The target is a mobilization protein from Streptococcus.

Target sequence: MVVDKRTELKIRGLTPLEIDYLKAEAKRIKAKTLNDFLVQVLREKIEKGKLNRVEANYLAHLENMKLTSDHVLLLTQKQTDLLADNEAKMARYADHISRWLEYEGEVESSG

Starting minibinder sequence: SRRRRRFRRARRLSRKINRATRKIFRTIVKINRLPREITALIRALRGGRRRRAIRAEIRRLLAELLREFRELVRLAREKQALAIEMQAVLNA

In silico complex, binder last:
Amino acid sequence: MVVDKRTELKIRGLTPLEIDYLKAEAKRIKAKTLNDFLVQVLREKIEKGKLNRVEANYLAHLENMKLTSDHVLLLTQKQTDLLADNEAKMARYADHISRWLEYEGEVESSG
Amino acid sequence: SRRRRRFRRARRLSRKINRATRKIFRTIVKINRLPREITALIRALRGGRRRRAIRAEIRRLLAELLREFRELVRLAREKQALAIEMQAVLNA
């Protein structure tokens, strides 16, 4: 347990009835002191706020990933189409060259 | 949690897409070199020497070029399938 003797927080504005309620609540959960109970409550509030920010951040990241995934899919579809077209054109070109090479070889052998 | 598992799966798919993209790039580099070699050999046929050997080499390089284009299409389809899977994971 780490104790910072210079750290304190003064709270004003609670009514005697609210203070009595907090004392009873601390006793109900078997906290060692009212201060220990209040520290626990404040820490839980802080942790919940951090968890809410983490969830919001996660949801924002998820949305950005969805938008990015949509763009990647679109570009990948265009890339696939272009490359398939290029392969088909190259196959026809290679066939043309192969036929020309056969003709050229036949002419050479006759000479 | 389920959200964390979904993030991890999406990240794994992103890495696979990146690997496919790098393979596509390397294949394009190979494809860009081959036409220059083929052109040089076609020009060498006009010199009249070793014509049979030059024609054989042109045929070999054409077969290699077509093989590399087929591989390029295969990689593009693989990348597209991964992108479809990633979209499905993110929308689940």

All structures here are computed, and every effect on binding is a judgment from how a structure prediction model rates the interface, not a measurement.

What happens in the first trial, when Val73Lys is made in the binder's second helix?

Result: Predicted affinity is about unchanged. Val73 packs against target Leu83 and Glu87, but the lysine variant cannot be placed with confidence, so it is unclear whether its positive charge finds the glutamate. The starting design remains the baseline.

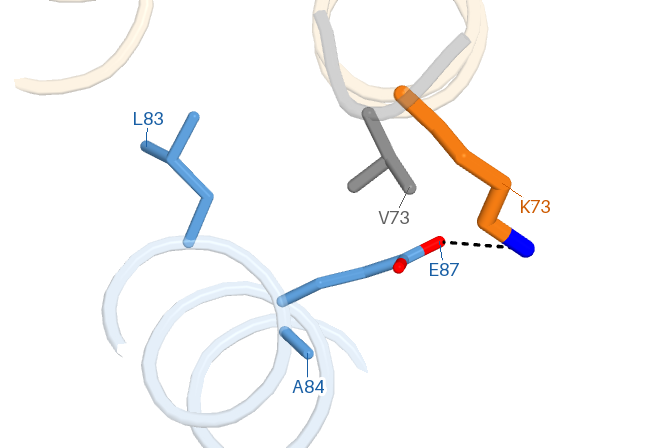
Val73Lys near target Leu83, Ala84 and Glu87, with the old side chain gray, the new one orange and target residues blue. In every panel, a dashed line is a polar contact in that particular model; the text counts only contacts that most of the models share.

How do Arg3Ala in the first helix and Gln80Glu in the second fare together?

Result: Predicted affinity increases greatly, and this becomes the baseline. Arg3 has a salt bridge with target Glu55 and lies against Tyr58. The small alanine meets target Leu59 instead, while binder Arg4 takes over Tyr58. Glu80 stays against target Thr76 and Gln77 but lacks the glutamine's hydrogen bond to Thr80 in this model. The first helix may settle more comfortably, though neither replacement can be credited alone.

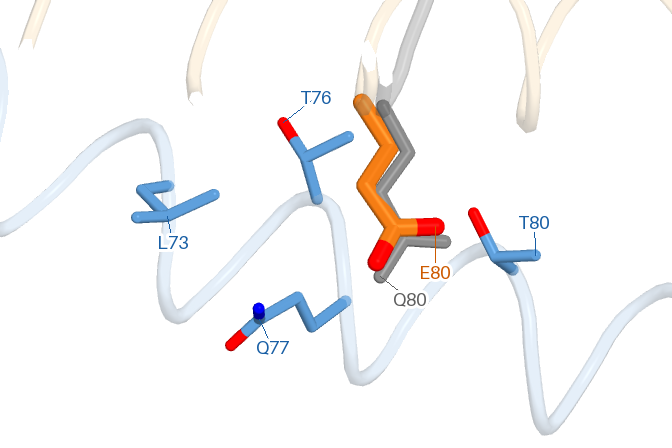
Gln80Glu with target Leu73, Thr76, Gln77 and Thr80.

What about Arg51Pro and Gln87Asn, at opposite ends of the second helix?

Result: The design is about equal by the score, so the baseline stays. Proline gives up the arginine's salt bridges to target Glu104 and Glu108, only grazing the latter. Asn87 keeps the hydrogen bond to target Asp70, adds one to Ser69 and rests on Leu73.

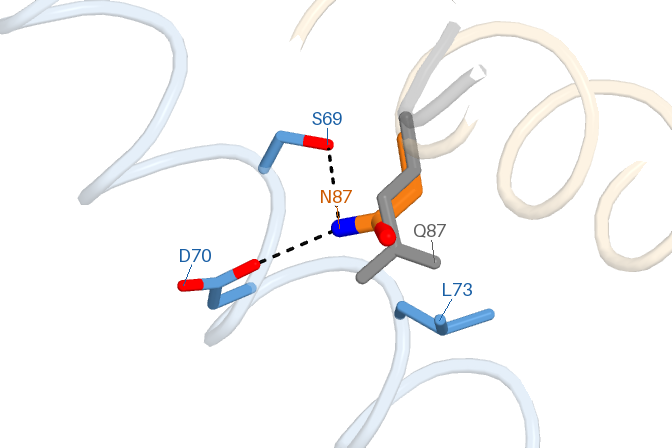
Gln87Asn beside target Ser69, Asp70 and Leu73.

What follows from Arg4Glu in the first helix with Leu72Ala in the second?

Result: The pair is predicted to improve binding and joins the baseline. Glu4 lies against target Tyr58 as the arginine does, and Ala72 still meets target Leu83. Binder Met86 also reaches target Met65. Glutamate may ease repulsion in the binder's arginine-rich tip, or alanine may allow a closer approach, but the trial cannot separate these ideas.

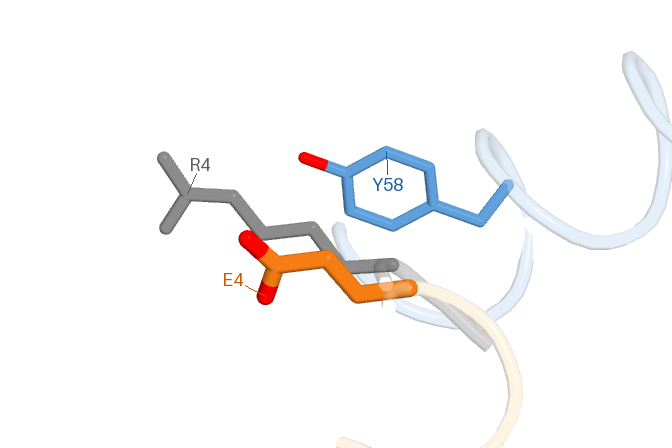
Arg4Glu next to target Tyr58.

How does Phe69Thr, midway along the second helix, affect the design?

Result: This is a better predicted binder and the new baseline. The phenylalanine covers target Asn86, Glu87 and Met90; threonine keeps Glu87 and Met90. Binder Arg70 loses its salt bridge and packing with Glu87. Meanwhile, binder Ile28 reaches target Leu83, binder Leu65 reaches target Tyr93, and binder Ser1 hydrogen-bonds to target Glu55. Removing the bulky ring plausibly lets both binder helices sit closer to the target.

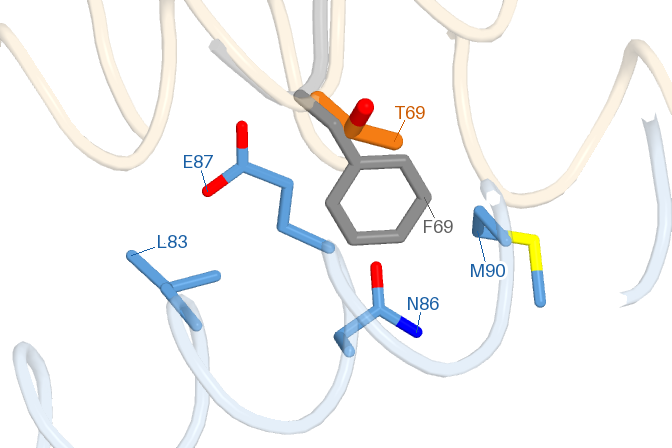
Phe69Thr among target Leu83, Asn86, Glu87 and Met90.

What does Gln87Asn do by itself?

Result: Predicted affinity holds steady, and the baseline keeps glutamine. The shorter amide again adds target Ser69 and Leu73 to its Asp70 hydrogen bond. Neighboring binder Ile84 loses Leu73, however, so the changes may cancel.

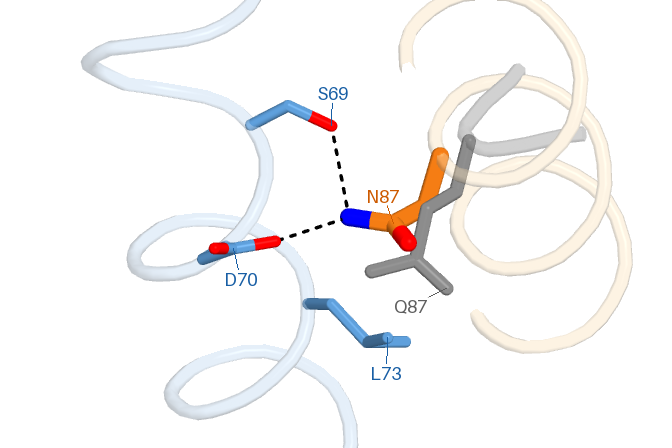
Gln87Asn with target Ser69, Asp70 and Leu73.

What if the first helix receives both Glu4Arg and Phe7Arg?

Result: Predicted affinity decreases sharply, and both are dropped. Glu4 rests on target Tyr58, and Phe7 on Tyr58, His61, Leu62 and Met65. Neither arginine holds a stable contact, and binder Ser1, Ala3 and Arg6 also lose their partners. An earlier baseline accommodates Arg4, so the likelier cause is placing a charge where the Phe7 ring covers a largely hydrophobic patch, though this is not isolated.

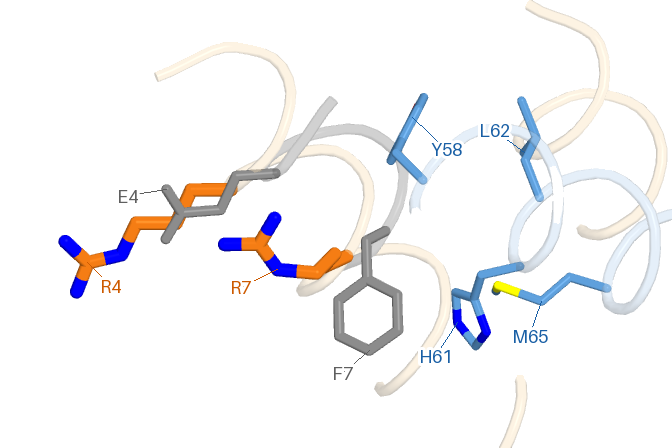
Phe7Arg and Glu4Arg with target Tyr58, His61, Leu62 and Met65.

How do Arg70Lys and Gln87His in the second helix compare with the baseline?

Result: They make no real difference to predicted binding and are set aside. Lysine, like arginine, only brushes target Glu87. Histidine preserves the hydrogen bond to target Asp70 and lays its ring against Ser69, Asp70 and Leu73. Binder Ile84 loses target Leu73, and binder Leu90 loses target Leu62.

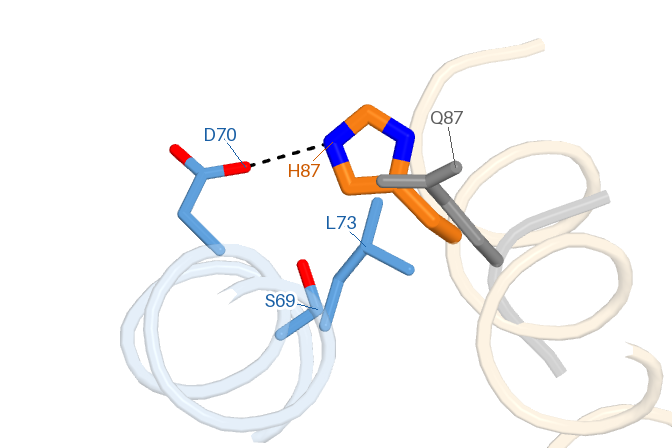
Gln87His beside target Ser69, Asp70 and Leu73.

And Gln87His alone?

Result: It is level with the baseline by the score and is not kept. Histidine hydrogen-bonds to target Asp70 and packs against it and Leu73, which binder Ile84 again loses. Binder Asn91 picks up target Lys66. Glutamine, asparagine and histidine can all donate a hydrogen bond to aspartate, which may be why they seem interchangeable here.

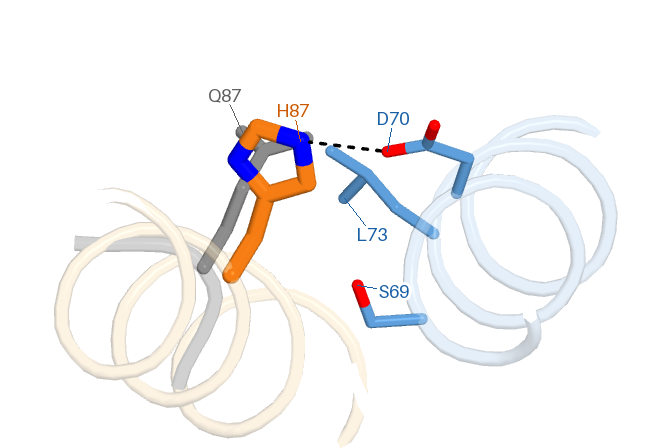
Gln87His with target Ser69, Asp70 and Leu73.

What comes of Ile54Ala and Met86Tyr, both in the second helix?

Result: Predicted affinity is essentially the same, and neither is carried forward. Binder position 54 has no lasting target contact with either side chain. Tyr86 rests on target Ser69 in place of the methionine's partner, Met65, and binder Leu62 loses target Tyr93.

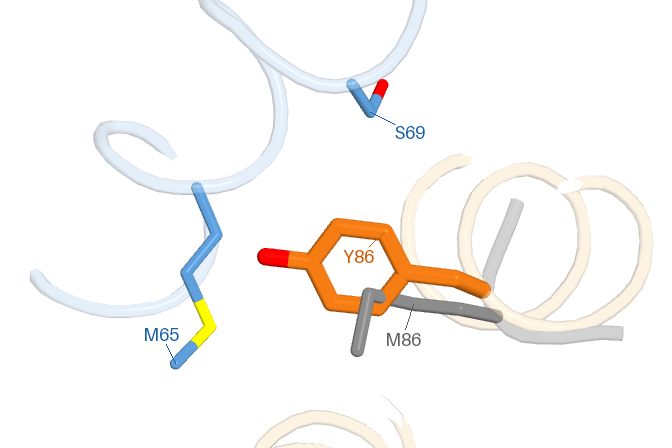
Met86Tyr near target Met65 and Ser69.

What is the effect of Leu45Val, late in the first helix?

Result: It is predicted to leave binding as it is, so leucine stays. Both side chains pack against target Trp100, suggesting that a somewhat smaller hydrophobic group suffices beside this ring.

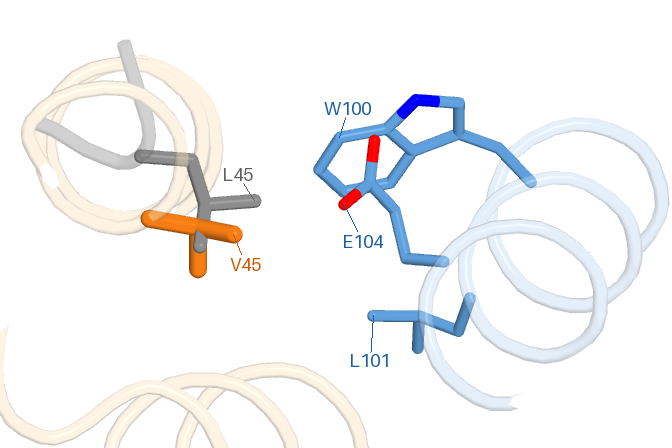
Leu45Val with target Trp100, Leu101 and Glu104.

How does Met86Tyr behave without a second replacement?

Result: It is a comparable predicted binder, and the baseline stands. Tyrosine again trades target Met65 for Ser69. Binder Phe7, Ala10 and Leu90 also cover Met65, which may make the methionine's contact dispensable.

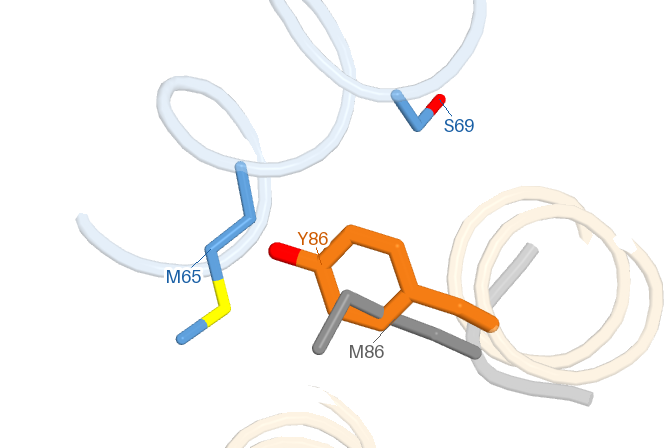
Met86Tyr beside target Met65 and Ser69.

What happens with Arg11Ala in the first helix and Leu66Glu in the second?

Result: Predicted affinity hardly moves, and neither is adopted. Arginine and alanine alike only skim target Met65. Leu66 packs against target Ala91 and Ala94, while glutamate keeps only Ala94. This position may be exposed enough for a charged tip to reach water.

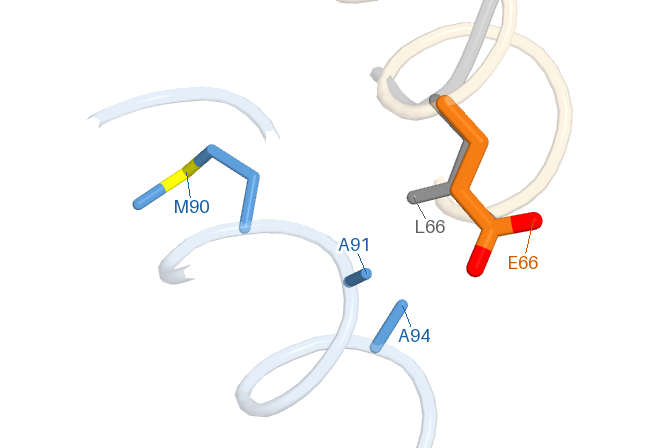
Leu66Glu near target Met90, Ala91 and Ala94.

How do Ala10Arg in the first helix and Arg70Leu in the second perform?

Result: Together they are predicted to impair binding and are discarded. Arg10 touches target Met65, as alanine does, and Leu70 packs on target Glu87, which Arg70 only brushes. But binder Ser1, Ala3 and Glu4 lose target Glu55, Leu59 and Tyr58, respectively. The long, charged Arg10 may push the helix tip away, though Leu70 could also contribute.

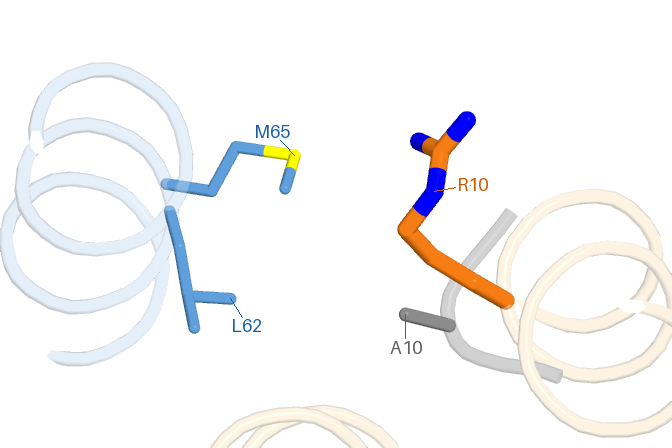
Ala10Arg with target Leu62 and Met65.

What about Arg51Phe and Ala72Trp in the second helix?

Result: The design is inferior by the score, so the baseline stays. Phe51 exchanges salt bridges to target Glu104 and Glu108 for packing on Glu104 and Gly105. Trp72 still meets target Leu83, but binder Ile24, Ile28 and Leu66 lose target Gln79, Leu83 and Ala91, respectively. The earlier Pro51 variant loses the same salt bridges without a net penalty, so the more likely cause is tryptophan wedging binder and target apart.

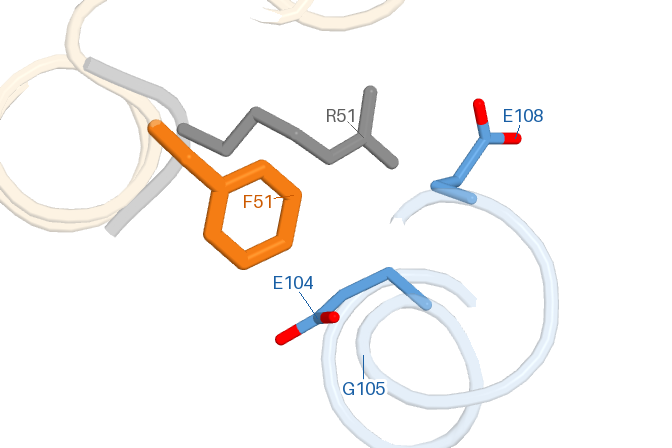
Arg51Phe beside target Glu104, Gly105 and Glu108.

What do Phe7Met and Ile38Phe do in the first helix?

Result: They give a poorer predicted binder and are not kept. Met7 retains the ring's partners, target Tyr58, His61, Leu62 and Met65. Ile38 grazes target Tyr93, while Phe38 has no consistent contact. Binder Arg70 regains packing on target Glu87, but binder Ser1, Ile24 and Ile28 lose target Glu55, Gln79 and Leu83. Flexible methionine may anchor less well, or Phe38 may shift the helix; the contacts do not settle which.

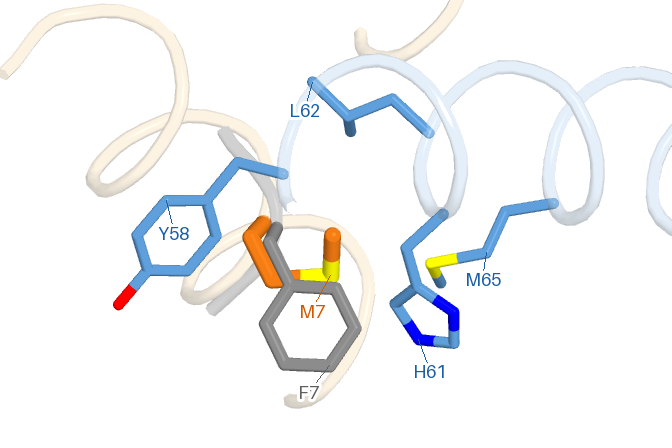
Phe7Met among target Tyr58, His61, Leu62 and Met65.

Which design is best overall?

It is the baseline carrying Arg3Ala, Arg4Glu, Phe69Thr, Leu72Ala and Gln80Glu. Its predicted affinity is far above that of the start, and its interface is modelled with confidence.

Final sequence: SRAERRFRRARRLSRKINRATRKIFRTIVKINRLPREITALIRALRGGRRRRAIRAEIRRLLAELLRETREAVRLAREKEALAIEMQAVLNA

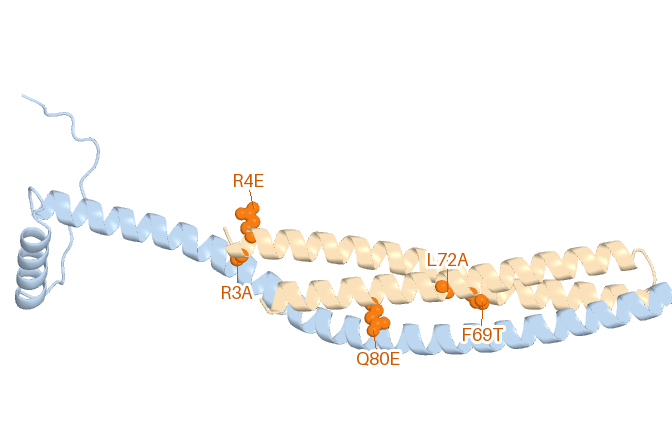
The whole final complex, with the target pale blue, the binder pale orange and side chains that differ from the start as orange spheres.

What does this target want from a binder?

The predictions favor close, largely hydrophobic packing along its helical surface. At one end, binder Phe7 covers target Tyr58, His61, Leu62 and Met65, with small alanines at binder positions 3 and 10 and glutamate at 4. In the middle, compact Thr69 and Ala72 face target Met90 and Leu83, apparently leaving room for binder Ile28 to join in. Farther along, binder Leu62 and Leu65 meet the patch around target Tyr93, binder Ile58 meets target Leu101, and leucine or valine at binder position 45 meets target Trp100.

Among polar contacts, binder Glu80 hydrogen-bonds to target Thr80 in the final model, and each donor tried at binder position 87 suits target Asp70. Binder Arg51 and Arg55 pair with the acidic patch at target Glu104 and Glu108, although Arg51 appears dispensable.

The predictions argue against a bulky ring at binder position 69. Less certainly, because these replacements come in pairs, they also disfavor giving up Phe7, placing arginine at 10, or placing large aromatics at 38 and 72.